# Mutating an antibody Fv against a Flavobacterium Ryr domain protein

The target is a ryanodine receptor Ryr domain-containing protein from Flavobacterium.

Target sequence: MKKEEIKNYIENQNEIIELVSEQVHNHWMIWAKELLQSEPNISIERRTRWKDECFMDYKDLSEEMKNLDRKFATEIVKTIFKK

Starting Fv, numbered sequentially along each chain: VH: QVQLQQSDAELVKPGASVKISCKASGYDFTSYRMHWVKQKPEQGLEWIGYINPKDGSTKYNEKFKGKATLTADKSSSTAYMQLNSLTSEDSAVYFCKMGSTLYWGQGTTLTVSS VL: DIVMTQSQKFMSTSLGNRVSVTCKASQNVEFFVAWFQQKPGQSPKTLIYSAKLRFSGVPDRFTGSGSGTDFTLTINNVQSEDLAEYFCQQFNKYPYTFGGGTKLEIK

Computed backbone of the complex, before any changes:
Amino acid sequence: MKKEEIKNYIENQNEIIELVSEQVHNHWMIWAKELLQSEPNISIERRTRWKDECFMDYKDLSEEMKNLDRKFATEIVKTIFKK
Amino acid sequence: QVQLQQSDAELVKPGASVKISCKASGYDFTSYRMHWVKQKPEQGLEWIGYINPKDGSTKYNEKFKGKATLTADKSSSTAYMQLNSLTSEDSAVYFCKMGSTLYWGQGTTLTVSS
Amino acid sequence: DIVMTQSQKFMSTSLGNRVSVTCKASQNVEFFVAWFQQKPGQSPKTLIYSAKLRFSGVPDRFTGSGSGTDFTLTINNVQSEDLAEYFCQQFNKYPYTFGGGTKLEIK
């Protein structure tokens, strides 16, 4: 495999990971917002942290937060391409 | 008990700058963003922006970009807002606020007068 | 910017009555609305967060309702200490924005 082909393959994998990470994040936000509405005893402190750090578009997340999504996305992609 | 203690009222001339402080106690200063809000009788309440004391990151209402500069000092648990090139339109009460909806400071009155 | 509209600037009532303060968002803000009480010469105090949840120490005669674009703060059994101005705020999207306020007067 030529150096340029390896580079293109790696870049495509990174793009796939980012796309999957965005959907993992979007799904989690739907779940988390539903949880906050159905569970009145969740603290205002936790609600504030989620709103401030998590309830935004994937592109606006900190790298630390994106890396959490990337962990899940990596495992999903591995599962898909294993079989 | 959460407390946000703001600096005293300021009387300043047009064109000057002022730095308003907000000292936090009763909670982990780096765990919450510090928001700033402007209040005028005829304009109501306006969100200026926030600073995240953990990493110094900021976000500004576009209306206040260039007017306000937000900083924080972790060692003193104090957030600051500097207002530049003051005009009479900047005369207002300014509040710091812990998080998006939590606790408010007591307010700092700024009067810009020739 | 999301406009938060409180259509009534003033409301007048008697002790013991029930009043409702309304707030309309120009676009969907989900449940990310807070209500504040401000008495003359004082800073605002949080009454309601996330549209429906009372902040610590707030009497249960204050209730919040609504989602999406239409929100209501209801004060049951109005007391003399409820003389104040009431503001809604959306905190769904930046810039965060406030309603113009509703002043409650007690006859």

All structures and effects on binding are computed, and none has been tested experimentally.

## Heavy-chain R33→S/N52→F, light-chain F31→T/Y49→L

Predicted affinity after these mutations stands far below that of the parent, the starting Fv. Heavy-chain S33 hydrogen-bonds to target D52 but gives up arginine's salt bridge to target E53, against which heavy-chain F52 now rests. The smaller light-chain residues lose packing against target K33, Q37 and R47.

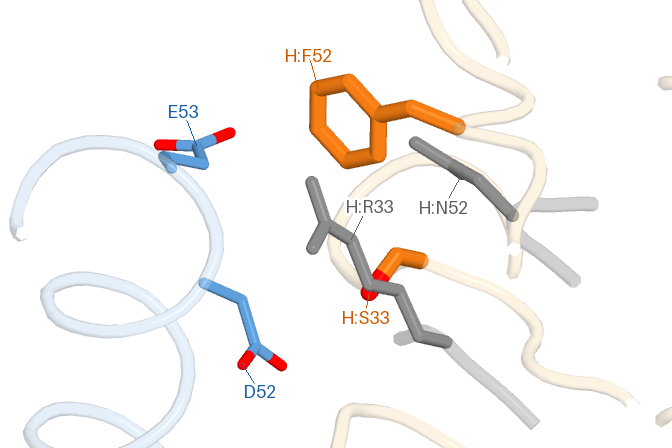
Heavy-chain R33→S/N52→F beside target D52 and E53, with old side chains gray, new ones orange and target residues blue. Throughout, dashed lines are the polar contacts of just the one model drawn; some don't hold up in repeat predictions, and the text doesn't count them.

## Heavy-chain S31→E/R33→H, light-chain E30→Q/Y49→M

Here both chains change again, and modelled binding is greatly diminished. The candidate has no reliable placement on the target. Removing the charges that pair heavy-chain R33 with target E53 and light-chain E30 with target K33 may contribute.

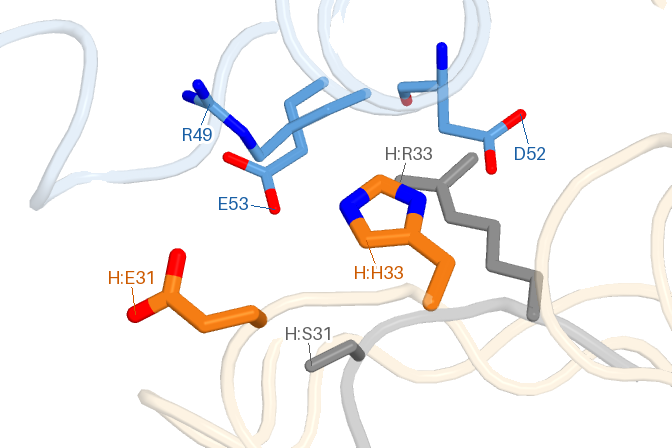
Heavy-chain S31→E/R33→H with target R49, D52 and E53.

## Heavy-chain Y32→F/R33→F/S100→V/T101→L

Given these mutations, the Fv is expected to bind better, and this candidate becomes the parent. Heavy-chain F32 adds target R49 to its contacts, while heavy-chain F33 lies against target D52 and E53 without the former salt bridge. In CDR-H3, V100 packs against target K51 and D52, which serine only grazes, and its backbone hydrogen-bonds to the latter. Heavy-chain L101 newly reaches target I44.

Hydrogen bonds also appear from heavy-chain H35 to target D52 and light-chain S50 to target R47. Nonpolar side chains plausibly suit this charged helix by covering the hydrocarbon parts of its residues, though no single mutation can take the credit.

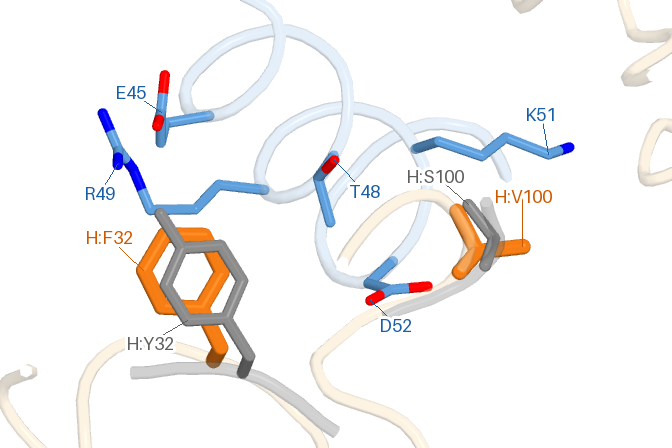
Heavy-chain Y32→F/S100→V with target E45, T48, R49, K51 and D52.

## Heavy-chain H35→K/V100→R, light-chain Y49→E/F55→M

If these mutations were made, binding would be expected to suffer severely. Heavy-chain K35 gains a salt bridge to target D52, but heavy-chain R100 loses valine's contacts there. Light-chain E49 fails to pair with target R47, and light-chain M55 only brushes target I44. One new ion pair apparently cannot repay the lost packing.

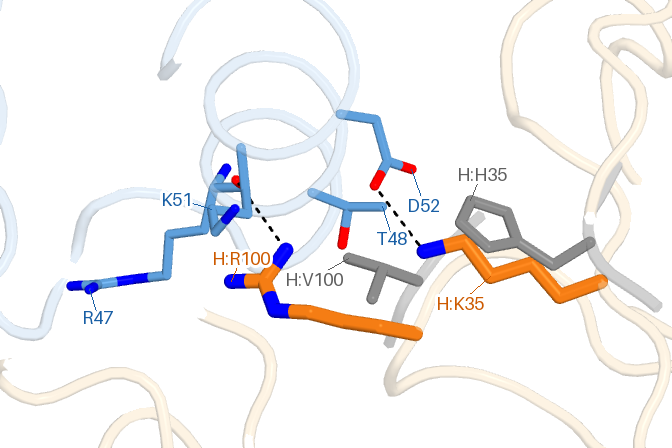
Heavy-chain H35→K/V100→R with target R47, T48, K51 and D52.

## Heavy-chain F33→N/L102→I, light-chain F31→N/Y96→K

Computed affinity falls far below the parent's, and no dependable complex emerges. Three aromatic contacts give way to polar side chains. Light-chain Y96 rests against target K51 in the parent, so lysine there might be repelled.

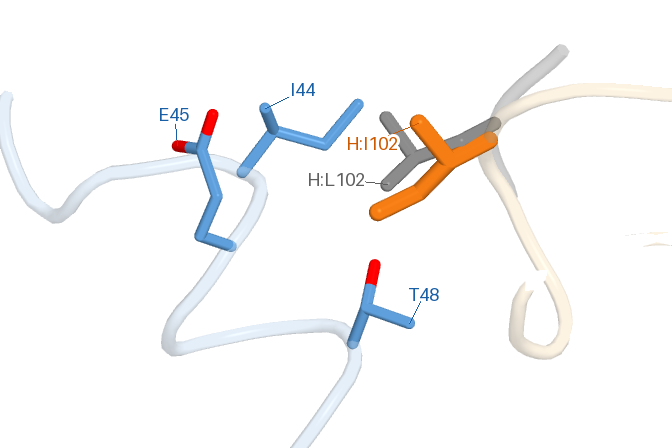
Heavy-chain L102→I with target I44, E45 and T48.

## Heavy-chain S31→A, light-chain E30→L/F31→T/Y49→H

Here predicted binding is essentially unaffected, and the parent is retained. Light-chain L30 loses the salt bridge to target K33, and light-chain T31 gives up packing against target K33, L36 and Q37. Light-chain H49 keeps target I44 but not R47. These lost contacts seem dispensable, at least in this combination.

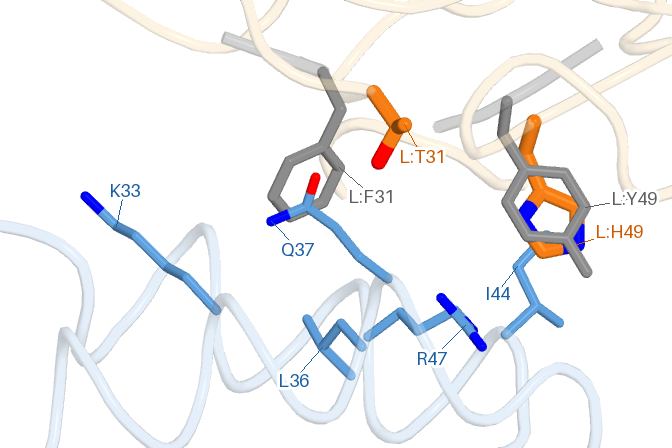
Light-chain F31→T/Y49→H with target K33, L36, Q37, I44 and R47.

## Heavy-chain Y50→M, light-chain F31→G/S50→R/Y96→S

With these mutations, the Fv is predicted to bind much worse. Light-chain R50 replaces a hydrogen bond to target R47 with a nearby like charge. Light-chain G31 and S96 make no lasting contact, and light-chain F32 leaves target K51. Repulsion and the uncovering of that lysine are plausible causes.

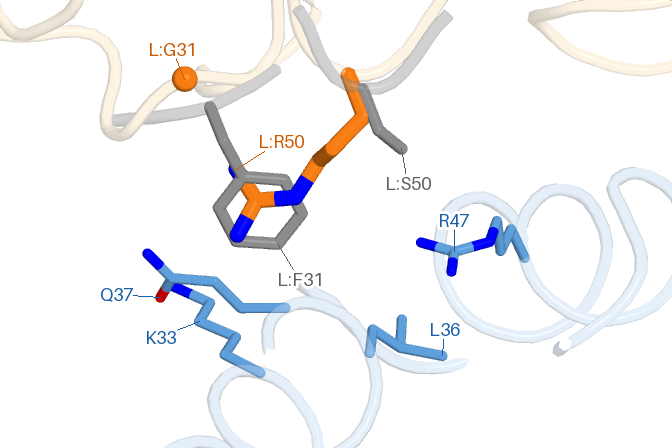
Light-chain F31→G/S50→R with target K33, L36, Q37 and R47.

## Heavy-chain S31→Y/F32→Y/F33→H, light-chain Y49→V

Were this set introduced, predicted binding would be compromised. Heavy-chain Y32 preserves phenylalanine's contacts, and the heavy-chain Y31 backbone hydrogen-bonds to target R49. However, heavy-chain H33 loses target E53, while light-chain V49 and S50 both release target R47. These losses may outweigh the gains.

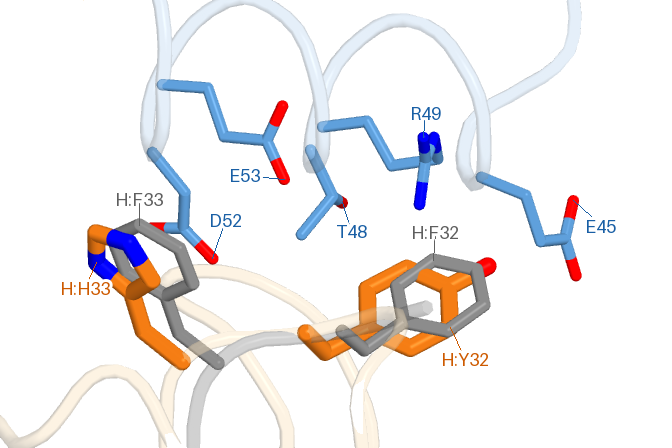
Heavy-chain F32→Y/F33→H with target E45, T48, R49, D52 and E53.

## Heavy-chain V100→I/L101→V/L102→Q, light-chain Y49→D

Modelled affinity after these mutations lies far below the parent's. Heavy-chain I100 lacks the backbone hydrogen bond to target D52, and the shorter heavy-chain V101 no longer reaches target I44. Heavy-chain Q102 hydrogen-bonds to target T48 and light-chain D49 pairs with target R47, but such bonds may scarcely repay the cost of stripping water from polar groups.

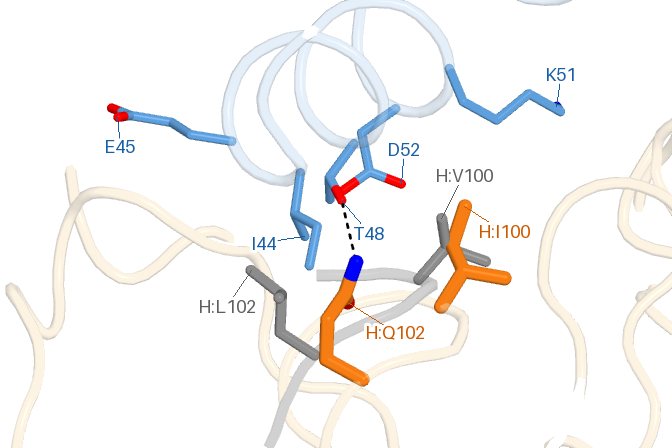
Heavy-chain V100→I/L102→Q with target I44, E45, T48, K51 and D52.

## Light-chain E30→P/F32→Y/S50→T/N92→R

Here only the light chain changes, and computed binding is diminished. The Fv docks differently, with light-chain Y32 and R92 meeting target Y9. The mutated positions lose their contacts with target K33, R47, K51 and F55, and the new arrangement appears to be a poorer substitute.

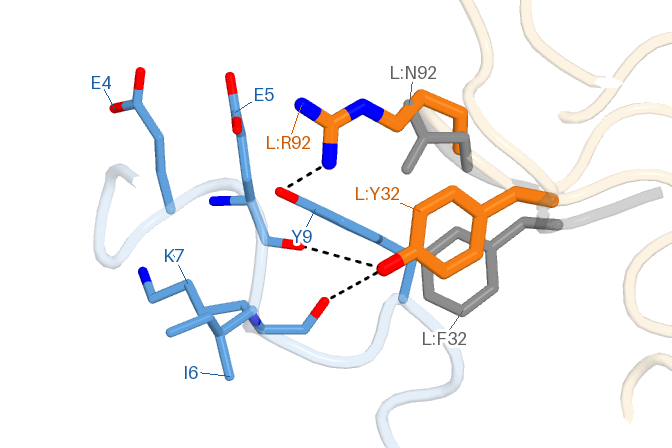
Light-chain F32→Y/N92→R near target E4, E5, I6, K7 and Y9, with the parent superimposed on the new pose.

## Heavy-chain F32→Y/V100→S/L101→E, light-chain L53→A

Given this combination, the Fv is expected to bind far worse. Heavy-chain S100 and E101 merely skim the helix that valine and leucine cover, and heavy-chain Y32 loses target R49. Light-chain F91 and N92 also lose interactions with target K51, suggesting that CDR-H3 packing may support the neighboring loop.

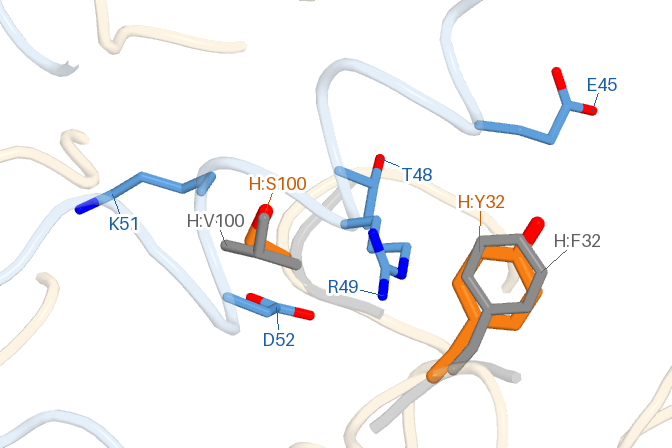
Heavy-chain F32→Y/V100→S with target E45, T48, R49, K51 and D52.

## Heavy-chain V100→S/L101→S, light-chain V33→F/F91→D

If these mutations were made, modelled binding would weaken. The serines surrender packing against target I44, K51 and D52, again pointing to a need for nonpolar bulk. Light-chain D91 retains both packing and its backbone hydrogen bond with target K51, while light-chain F33 makes no stable contact.

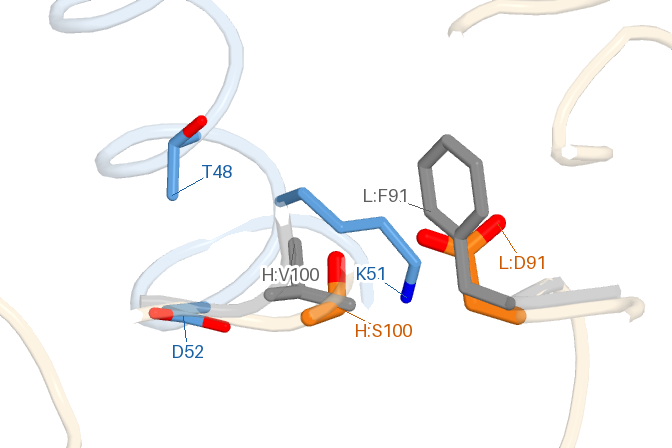
Heavy-chain V100→S and light-chain F91→D with target T48, K51 and D52.

## Heavy-chain F32→L/V100→I/L101→F, light-chain L53→D

Predicted affinity stands far below that of the parent. Heavy-chain F101 still meets target I44, but heavy-chain I100 again lacks the backbone bond to target D52, and heavy-chain L32 loses target R49. Light-chain D53 forms a salt bridge with target R47 as light-chain S50 loses its bond there. Shape seems to matter beyond hydrophobicity alone.

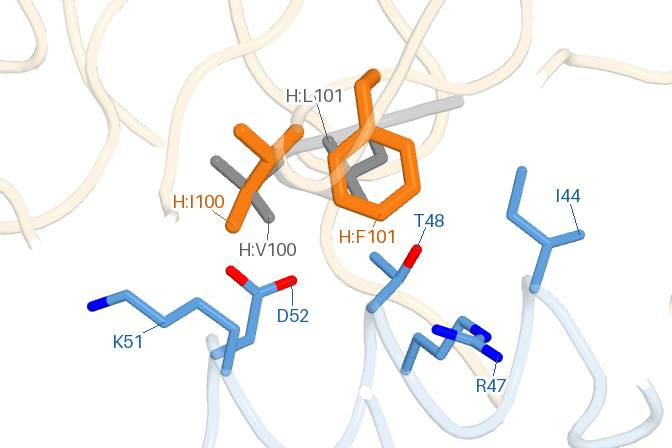
Heavy-chain V100→I/L101→F with target I44, R47, T48, K51 and D52.

## Heavy-chain F32→L/L101→I, light-chain F31→T/F91→L

Here expected binding is sharply diminished. Three phenylalanine rings that touch the target in the parent are removed, but the candidate's docking is too uncertain for contacts to explain the result.

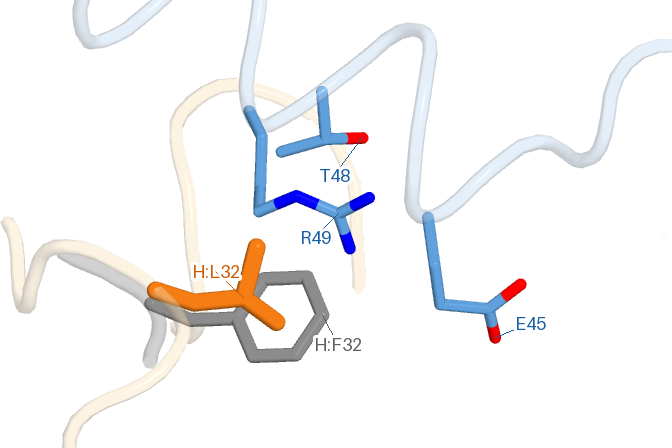
Heavy-chain F32→L with target E45, T48 and R49.

## Heavy-chain L102→F, light-chain Y49→V/L53→R/Y96→D

With this set, the Fv is predicted to bind much worse. No trustworthy pose is found. Judging from the parent, heavy-chain F102 might crowd target I44 and T48, and light-chain R53 would bring positive charge near target R47.

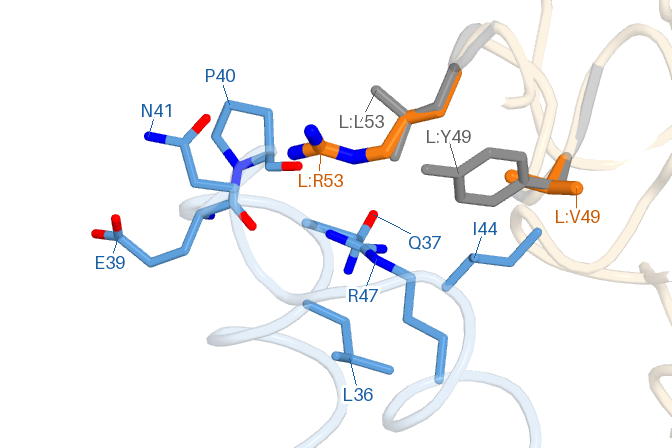
Light-chain Y49→V/L53→R, superimposed on the parent's pose, near target residues including P40, I44 and R47.

## Heavy-chain S31→A/F33→D/V100→I, light-chain F55→L

Were these mutations made, computed binding would be badly compromised. The bound geometry is unresolved, but heavy-chain D33 would put a carboxylate where phenylalanine meets target D52 and E53, making repulsion a reasonable suspect.

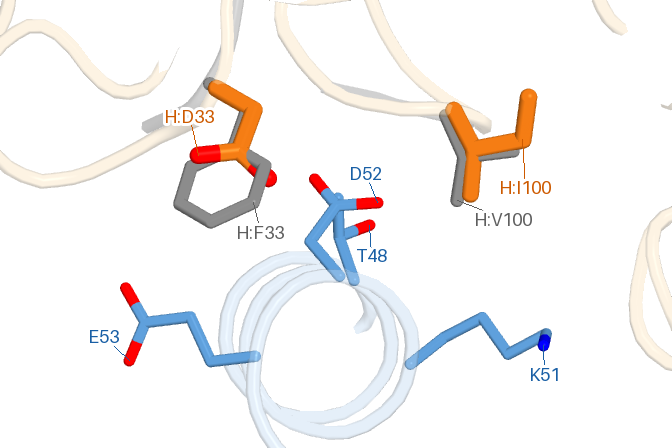
Heavy-chain F33→D/V100→I with target T48, K51, D52 and E53.

## Heavy-chain S31→D/S57→G, light-chain F91→Y/N92→D

Predicted affinity after these mutations stands above the parent's, and they are kept. The contacts do not explain the gain. Light-chain Y91 and D92 preserve the backbone hydrogen bonds to target K51, heavy-chain D31 still only grazes target R49 and E53, and heavy-chain G57 makes no lasting contact. Longer-range attraction of the aspartates to target R49 and K51 is one possibility.

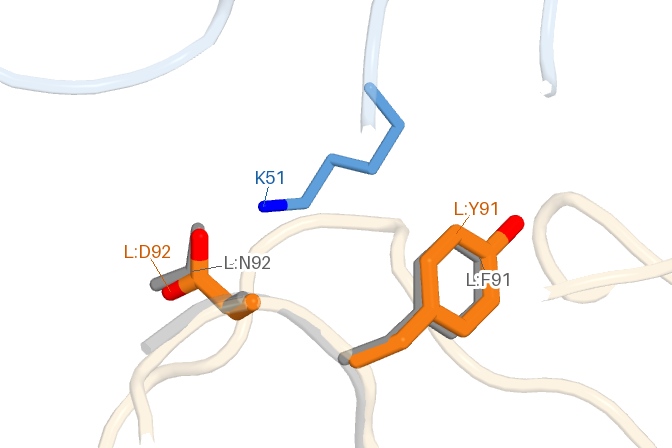
Light-chain F91→Y/N92→D with target K51.

## What the target favors

The best design carries heavy-chain S31→D/Y32→F/R33→F/S57→G/S100→V/T101→L and light-chain F91→Y/N92→D. It is predicted to bind far better than the starting Fv, through a confidently modelled interface.

Final sequence: VH: QVQLQQSDAELVKPGASVKISCKASGYDFTDFFMHWVKQKPEQGLEWIGYINPKDGGTKYNEKFKGKATLTADKSSSTAYMQLNSLTSEDSAVYFCKMGVLLYWGQGTTLTVSS VL: DIVMTQSQKFMSTSLGNRVSVTCKASQNVEFFVAWFQQKPGQSPKTLIYSAKLRFSGVPDRFTGSGSGTDFTLTINNVQSEDLAEYFCQQYDKYPYTFGGGTKLEIK

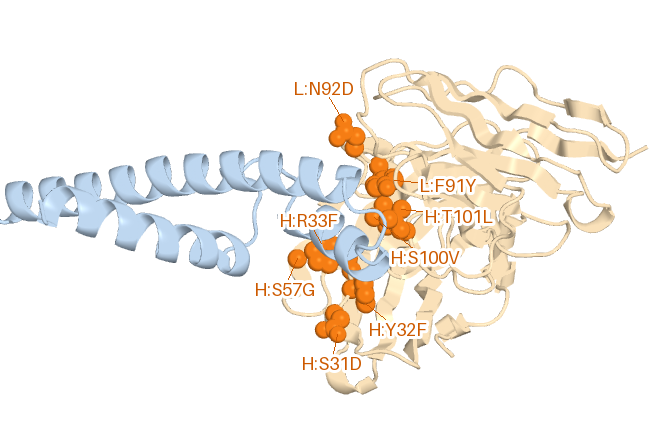
The final complex, with the target pale blue, the Fv pale orange and side chains that differ from the start as orange spheres.

The predictions favor close packing along target I44 to E53, although grouped mutations leave each positional preference an inference. On the heavy chain, they favor phenylalanines at 32 and 33, valine at 100 and leucines at 101 and 102, with H35 and the V100 backbone hydrogen-bonding to target D52.

On the light chain, they favor aromatic rings at 49 and 55 against target I44, and a small hydrogen-bonding serine at 50 beside target R47. Target K51 is best surrounded by rings at light-chain 32, 91 and 96, with backbone bonds from light-chain 91 and 92. Light-chain 30 and 31 appear more forgiving.

The predictions disfavor polar or differently shaped residues at heavy-chain 100 to 102, like charges beside target R47, K51 or D52, and salt bridges gained at the expense of packing.